# Editing a minibinder against a Deinococcus NifU family protein

The target is a NifU family protein of the Deinococcus SUF system, which assembles iron-sulfur clusters.

Target sequence, possibly a single domain: MLPESLAREIIASHQQRPRNVGPQPQAAHAERANPGCGDQVEVWAGQDGERLKLSFSGKGCAISQASASLMTVLLSGKTPQEAQVLAGQFRAMVLGEAAPAPELGDLAALSGVSRLLSRRRCALLAWDALEDALQQA

Starting 92-residue minibinder: NKLEEDEKLVKELEEIISAVRELRDLFKKTGSRKEVLELFKKLSGGEFGLYFESAESKFKNHEDLDVSFFENEIKDLEEQLEIVKKRVERRR

Co-folded model of the target and the binder:
């Protein structure tokens, strides 16, 4: 429900200045790519105790890269169980099944592209990679 | 209510598809990435800015110098358009 101009600013910020970039040695990790476009994301699911420390690398459109960056900000410091709940809320928003939950914060910037099925894949790419990485831990 | 939302979405998808065809045709005519990027920037400032900003960034990362990028975007949009159109028909 963010104004489109604010949503665009949040996405641009995370595309141009991505957070938590880079591999983590010894961390579980996984890579996902979108066939037919150039989007690629790799996610490292490190842990500090029971709490996640996420990072990523990748290339692709502003949506896939901003989604990855925002994911690492939101979910770092959460337990895997908390991250699973938040990921479910994000997926519901992207699929148009629910309004943005307040806990998603700046990820609400991605609600506006959910109306375009092709961009849903972009928004979910990093989250699918995270799910794969967490299954290895 | 949901019918009205889907009818609006049909119109929006048709407008987006028309604009992507313009980008494709411009690139086919000129071969100029610069001219296409200029048109992307104009479209990004308009009604569907978030979509076109995403499409522009994908185009910048696209290695091929043919129209395949645009054809893939059009194909995805047309597939969604058909889904929504069928939903509108069923609700009428």
């Amino acid at each position: 429900m963010l104004p489109e101009s604010l949503a665009r600013e949040i996405i641009a910020s995370h595309q141009q200045r991505p957070r938590n970039v880079g591999p983590q040695p010894q961390a579980a990790h996984a890579e996902r790519a979108n066939p037919g476009c150039g989007d690629q994301v790799e996610v490292w699911a490190g842990q500090d105790g029971e709490r996640l420390k996420l990072s990523f690398s990748g290339k692709g459109c502003a949506i896939s890269q901003a989604s990855a960056s925002l994911m690492t900000v939101l979910l770092s410091g959460k337990t895997p169980q908390e991250a699973q709940v938040l990921a479910g809320q994000f997926r519901a928003m992207v699929l148009g099944e629910a309004a943005p939950a307040p806990e998603l914060g700046d990820l609400a910037a991605l609600s506006g592209v959910s109306r375009l099925l092709s961009r849903r894949r972009c928004a979910l790419l990093a989250w699918d990679a995270l799910e794969d990485a967490l299954q290895q831990a | 209510n949901k019918l009205e939302e889907d009818e609006k979405l049909v119109k929006e998808l048709e407008e987006i598809i028309s604009a992507v065809r313009e980008l494709r045709d411009l690139f086919k005519k000129t071969g100029s990435r610069k001219e296409v990027l200029e048109l992307f920037k104009k479209l990004s400032g308009g009604e569907f800015g978030l979509y076109f900003e995403s499409a522009e960034s994908k185009f910048k990362n696209h290695e091929d110098l043919d129209v395949s990028f645009f054809e893939n975007e059009i194909k995805d949009l047309e597939e969604q358009l058909e889904i929504v159109k069928k939903r509108v028909e069923r609700r009428r």

The target's site combines charged residues (Glu4, Arg8, Arg115, Arg119) with nonpolar ones (Ile11, Ala62, Ile63, Val113, Leu116). All structures and binding effects here are computed, not measured. Each mutant is built from and compared with the current lead, the best binder so far.

## Glutamate 12 to aspartate

Binder Glu12 forms a salt bridge with target Arg115. What does a shorter acid do?

The mutant ranks better and becomes the current lead. Asp12 keeps the bridge, and binder Leu50 gains contact with target Ile63. The shorter chain may lose less freedom on pairing.

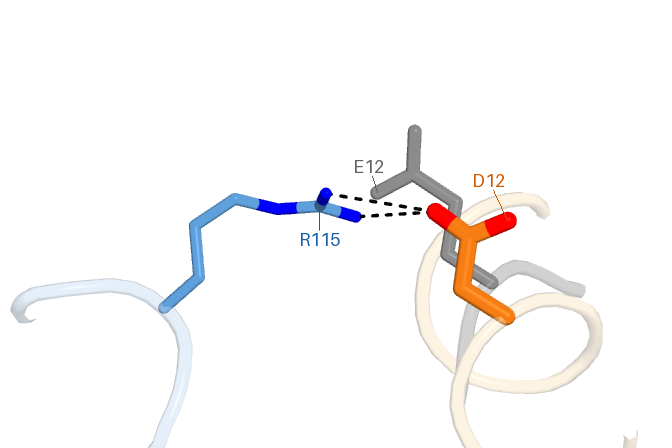
Glutamate 12 to aspartate beside Arg115, with the old side chain gray, the new one orange and target residues blue. Here and below, any dashes link polar atoms that lie close in one sampled model; a bond that most other predictions lack is treated as absent in the text.

## Leucine 50 to phenylalanine, glutamate 73 to isoleucine

Binder Leu50 rests against target Ile63 and Gly112, while Glu73 pairs with target Arg119. How do these two nonpolar replacements fare?

Predicted binding is far weaker, and the binder cannot be placed reliably. Crowding or a lost salt bridge could be responsible.

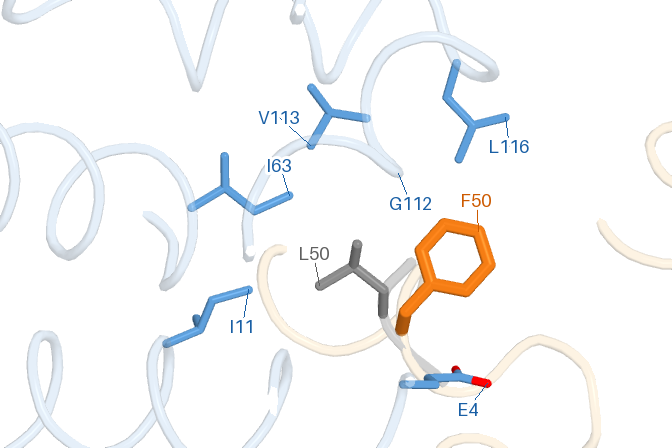
Leucine 50 to phenylalanine, overlaid on the earlier pose near target Ile63 and Gly112.

## Leucine 50 to alanine

What if binder Leu50, against target Ile63 and Gly112, shrinks to alanine?

The mutant ranks far worse, with no dependable binding position. This lead probably relies on leucine's nonpolar bulk.

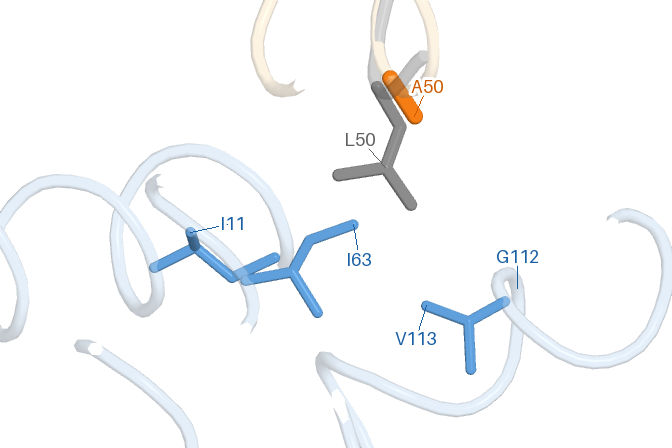
Leucine 50 to alanine, overlaid on the earlier pose near target Ile63 and Val113.

## Glycine 49 to glutamate

Binder Gly49 only grazes target Glu4 and Arg8. What follows from adding an acid?

Predicted binding is weaker. Glu49 bridges to target Arg8 but sits near target Glu4, and binder Ser44 loses its backbone hydrogen bond to Arg8. Repulsion and that loss may outweigh the bridge.

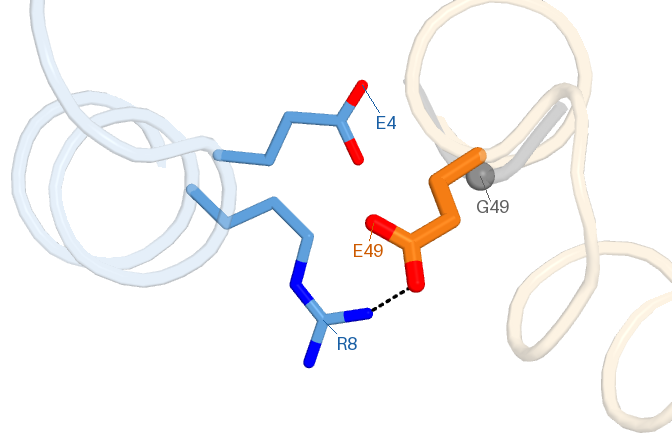
Glycine 49 to glutamate beside target Glu4 and Arg8.

## Lysine 28 to alanine, lysine 58 to methionine

Binder Lys28 has no lasting target contact, while Lys58 pairs with target Asp39 and touches Cys61 and Arg119. What happens without both charges?

The mutant ranks worse. Met58 lies against target Cys37 and Cys61, the salt bridge disappears, and binder Leu50 leaves target Ile63. Neither edit can be blamed alone.

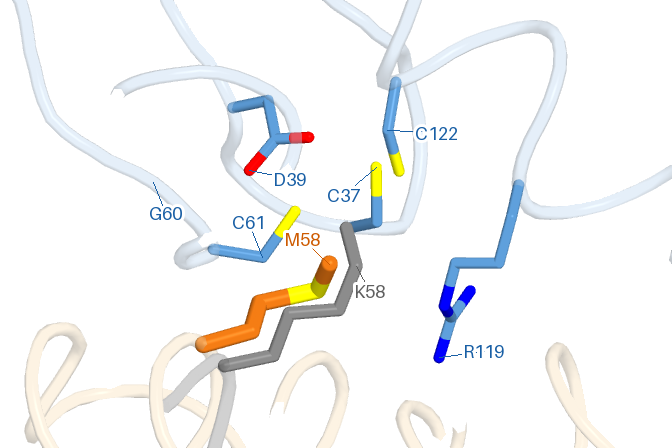
Lysine 58 to methionine near target Cys37, Asp39 and Cys61.

## Aspartate 12 to asparagine

Binder Asp12 pairs with target Arg115. How does a neutral amide compare?

By the model, the mutant is far less likely to bind, and its placement is uncertain. The two shapes are similar, so the negative charge probably matters.

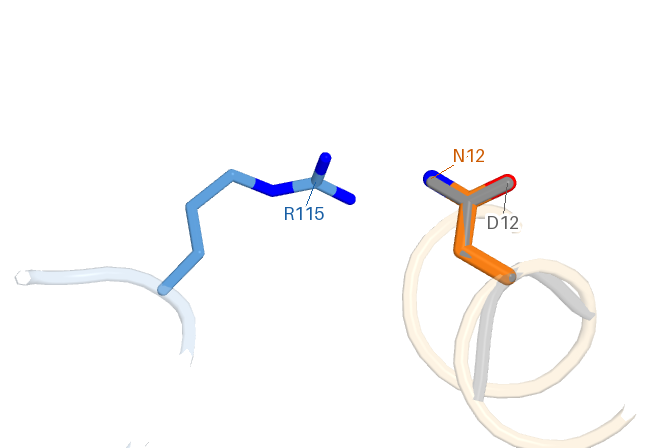
Aspartate 12 to asparagine, overlaid on the earlier pose beside target Arg115.

## Serine 44 to lysine, glutamate 73 to arginine

Binder Ser44 hydrogen-bonds through its backbone to target Arg8, and Glu73 pairs with target Arg119. What do two positive side chains bring?

The mutant ranks far worse, and no reliable complex emerges. Either new charge might repel its neighboring target arginine.

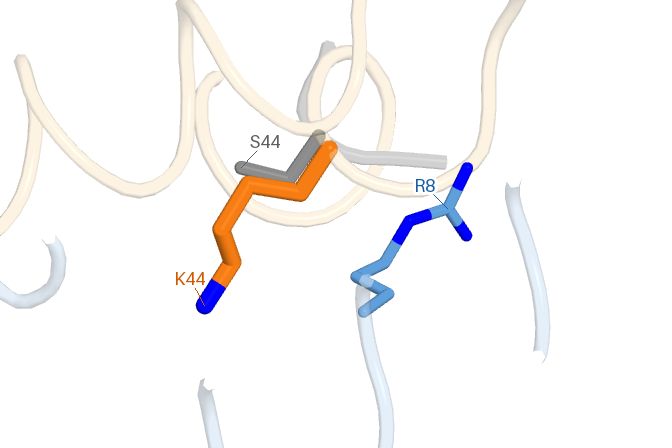
Serine 44 to lysine beside target Arg8.

## Glutamine 80 to aspartate

Binder Gln80 hydrogen-bonds to the target backbone at Arg115 and Leu117 and touches Leu116 and Leu117. How does aspartate fare?

A far weaker binder is expected, with no trustworthy placement. Aspartate is shorter and lacks the amide's hydrogen-bond donor, so it probably cannot keep those bonds.

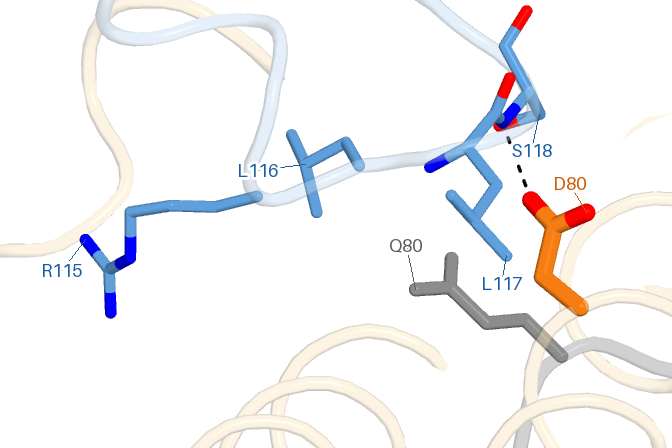
Glutamine 80 to aspartate beside target Arg115 through Ser118.

## Aspartate 76 to glutamine

Binder Asp76 touches target Ser118 and pairs with Arg121. What does a longer, neutral residue do?

Predicted binding is stronger, and the edit is kept. Gln76 retains the Ser118 contact without the bridge. Binder Ile16 now meets target Leu116, while Leu50 trades target Ile63 for Arg8 and Ile11. This repacking may explain the gain.

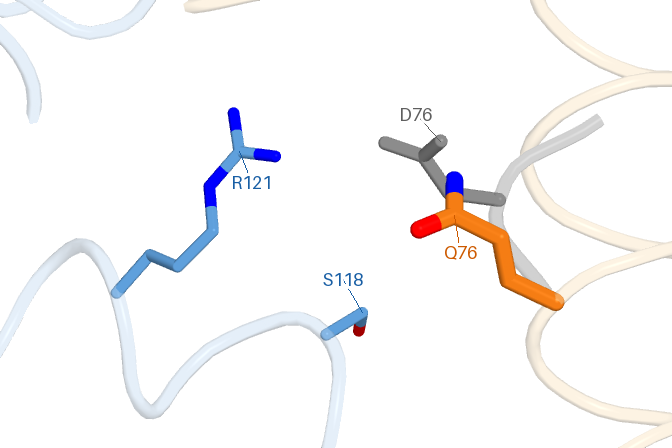
Aspartate 76 to glutamine beside target Ser118 and Arg121.

## Glycine 45 to glutamine

Binder Gly45 hardly reaches target Arg8. Does glutamine change anything?

The mutant ranks worse. Gln45 is just as peripheral, so the contacts do not explain the drop.

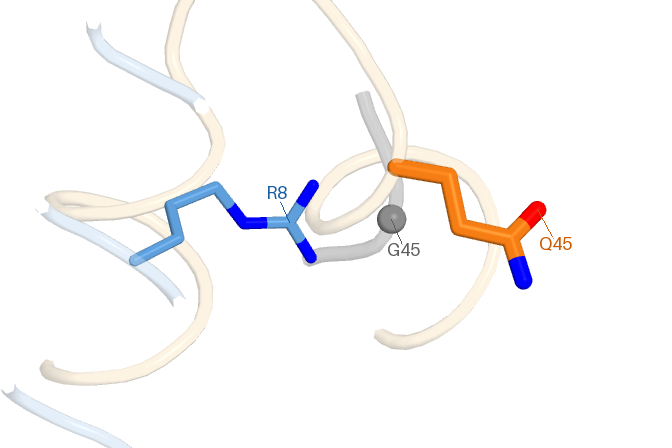
Glycine 45 to glutamine near target Arg8.

## Serine 44 to glutamate, lysine 58 to glycine

Binder Ser44 bonds to target Arg8, while Lys58 touches target Cys37 and Arg119 and pairs with Asp39. What comes of changing both?

The mutant ranks better, and both edits carry forward. Glu44 keeps the backbone bond, Gly58 skims the target, and binder Ser57 gains a hydrogen bond to target Cys37's backbone. A more negative binder may suit this arginine-rich site, though neither edit is isolated.

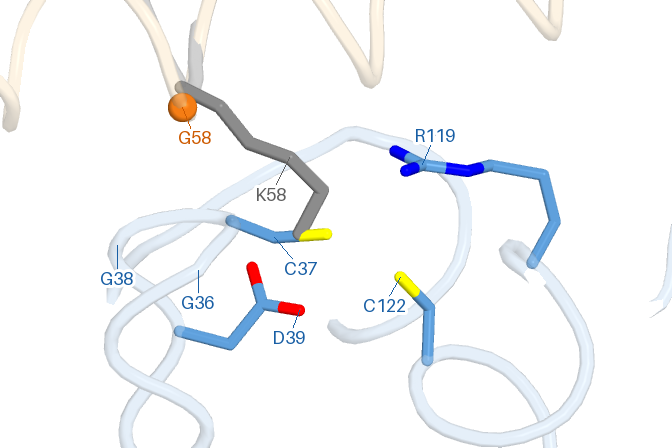
Lysine 58 to glycine near target Cys37, Asp39 and Arg119.

## Glycine 45 to arginine

Binder Gly45 still just brushes target Arg8. What about arginine here?

Predicted binding is about the same, and the current lead stays. Arg45 also makes little contact, leaving its difference from glutamine unexplained.

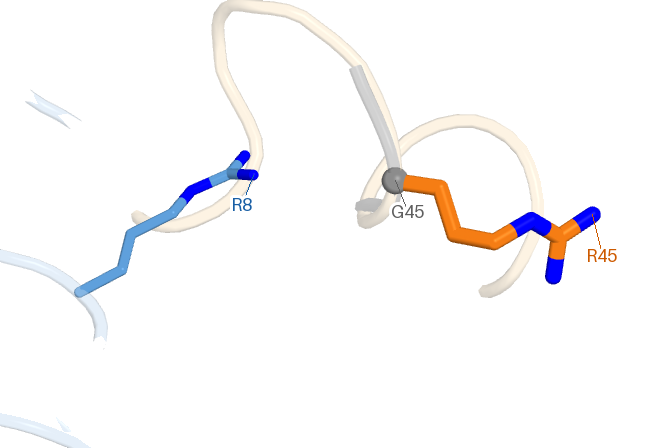
Glycine 45 to arginine near target Arg8.

## Glycine 49 to arginine

Binder Gly49 lightly touches target Arg8. How does arginine fare in its place?

The mutant ranks far worse. Arg49 finds no stable partner, and binder Glu44 and Glu53 lose hydrogen bonds to target Arg8 and Ala62, respectively. Since both charges do poorly, smallness may matter here.

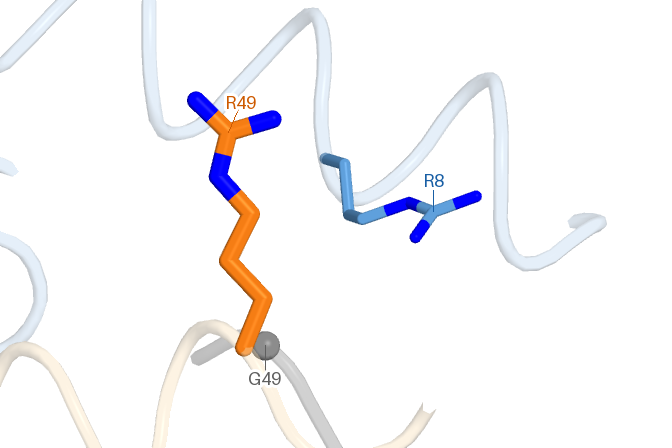
Glycine 49 to arginine near target Arg8.

## Glutamate 47 to tyrosine, phenylalanine 48 to lysine

In a binder loop, Glu47 grazes target Glu4 and Phe48 has no consistent target contact. What does replacing both do?

Predicted binding is far weaker. Neither new residue engages the target more, but the binder shifts and its Leu50 leaves target Val113. The loop may help position the following helix.

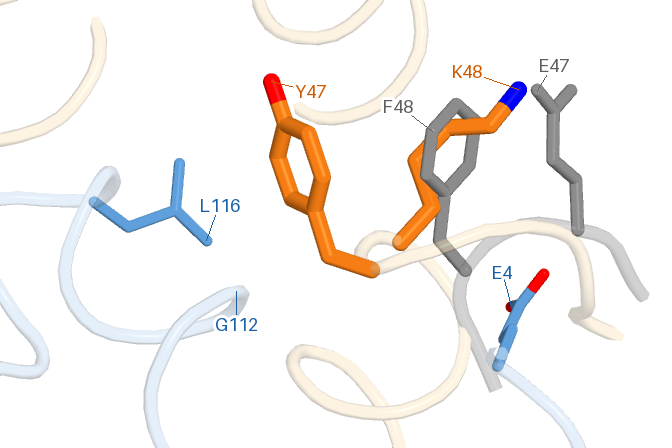
Glutamate 47 to tyrosine and phenylalanine 48 to lysine near target Glu4, Gly112 and Leu116, with the old binder overlaid on the new pose.

## Leucine 50 to phenylalanine

Binder Leu50 now contacts target Arg8, Ile11 and Val113. What does phenylalanine do alone?

The mutant is far less likely to bind, by the model. Phe50 keeps Ile11 and Val113, but the binder moves and its Ile16 leaves target Leu116. The rigid ring may fit poorly.

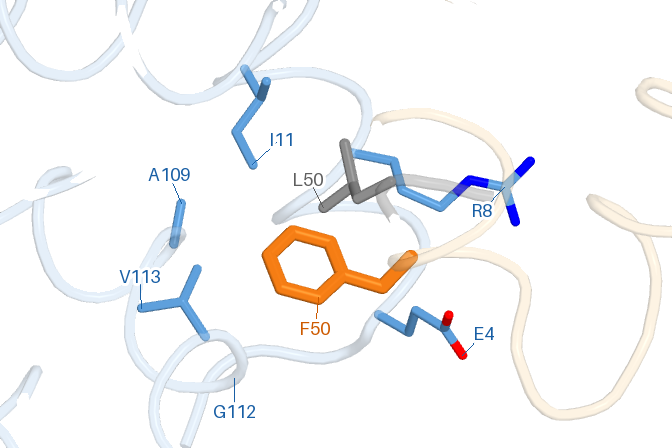
Leucine 50 to phenylalanine among target Arg8, Ile11 and Val113.

## Leucine 50 to methionine

How does flexible methionine compare with binder Leu50 against target Arg8, Ile11 and Val113?

It ranks worse. Met50 keeps those partners, but binder Leu9 leaves target Arg115 and Glu44 loses its bond to target Arg8. The longer chain may disturb the surrounding fit.

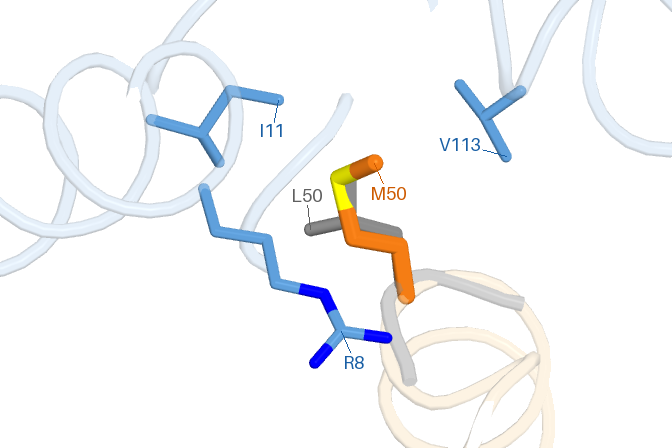
Leucine 50 to methionine among target Arg8, Ile11 and Val113.

## Leucine 50 to alanine, glutamate 53 to methionine

Binder Leu50 meets target Arg8, Ile11 and Val113, while Glu53 touches target Cys61 and Ala62, bonding to the latter's backbone. What does this pair do?

The mutant is expected to be a stronger binder and becomes the current lead. Met53 lies across target Arg8, Ile11, Ala12 and Ala62. Ala50 touches target Val113, and its backbone and binder Gly49's bond to target Glu4. Alanine alone ranks far worse in an earlier lead, so methionine plausibly replaces the packing leucine supplied.

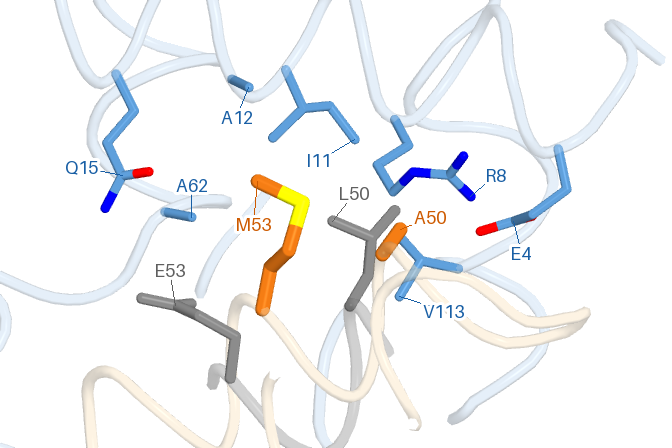
Leucine 50 to alanine and glutamate 53 to methionine near target Glu4, Ile11, Ala62 and Val113.

## Phenylalanine 48 to histidine, alanine 50 to tyrosine

Binder Phe48 skims target Glu4, while Ala50 bonds to Glu4 and touches target Val113. How do these new rings fare?

The mutant ranks far worse. His48 makes no lasting contact, and Tyr50 reaches target Ile11, Ile63, Gly112 and Val113. However, binder Gly49 loses target Glu4 and Met53 loses target Ala12. Tyrosine may displace its neighbors, though histidine could contribute.

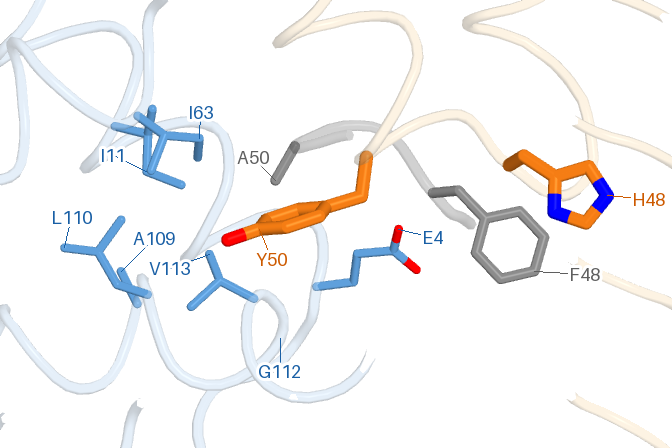
Phenylalanine 48 to histidine and alanine 50 to tyrosine near target Glu4, Ile11 and Val113.

## What this target wants from a binder

The best design carries Asp12, Glu44, Ala50, Met53, Gly58 and Gln76, and ranks far better than the start, with a confidently predicted interface.

Final sequence: NKLEEDEKLVKDLEEIISAVRELRDLFKKTGSRKEVLELFKKLEGGEFGAYFMSAESGFKNHEDLDVSFFENEIKQLEEQLEIVKKRVERRR

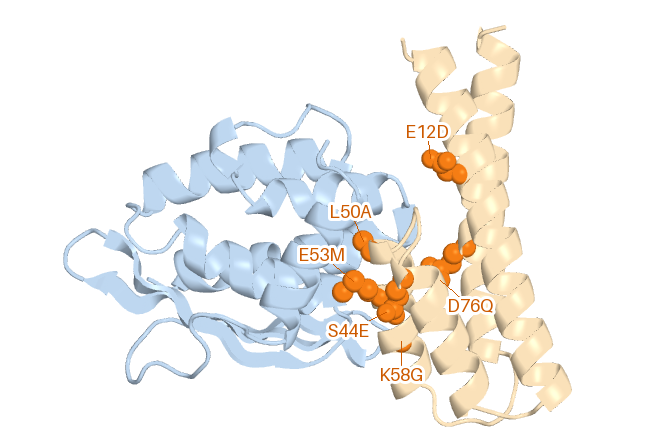
The final complex, with the target pale blue, the binder pale orange and side chains that differ from the start as orange spheres.

The predictions favor an acid, preferably aspartate, at binder position 12 facing target Arg115, and glutamine at 80 against the target backbone. They favor small Gly49 and Ala50 beside target Glu4, provided Met53 covers the nonpolar patch around target Ile11. Glutamine is preferred to aspartate at 76, and Glu44 with Gly58 is favored as a pair.

Binder Tyr51, Ser54 and Glu73 surround target Arg119, and Ser57 bonds to target Ala62, though none is tested alone.

The predictions disfavor aromatic residues at binder position 50, large charged ones at 49, neutralizing 12, positive charges at 44 and 73 together, and replacing the loop pair at 47 and 48. An extra salt bridge does not ensure stronger predicted binding when the surrounding fit suffers.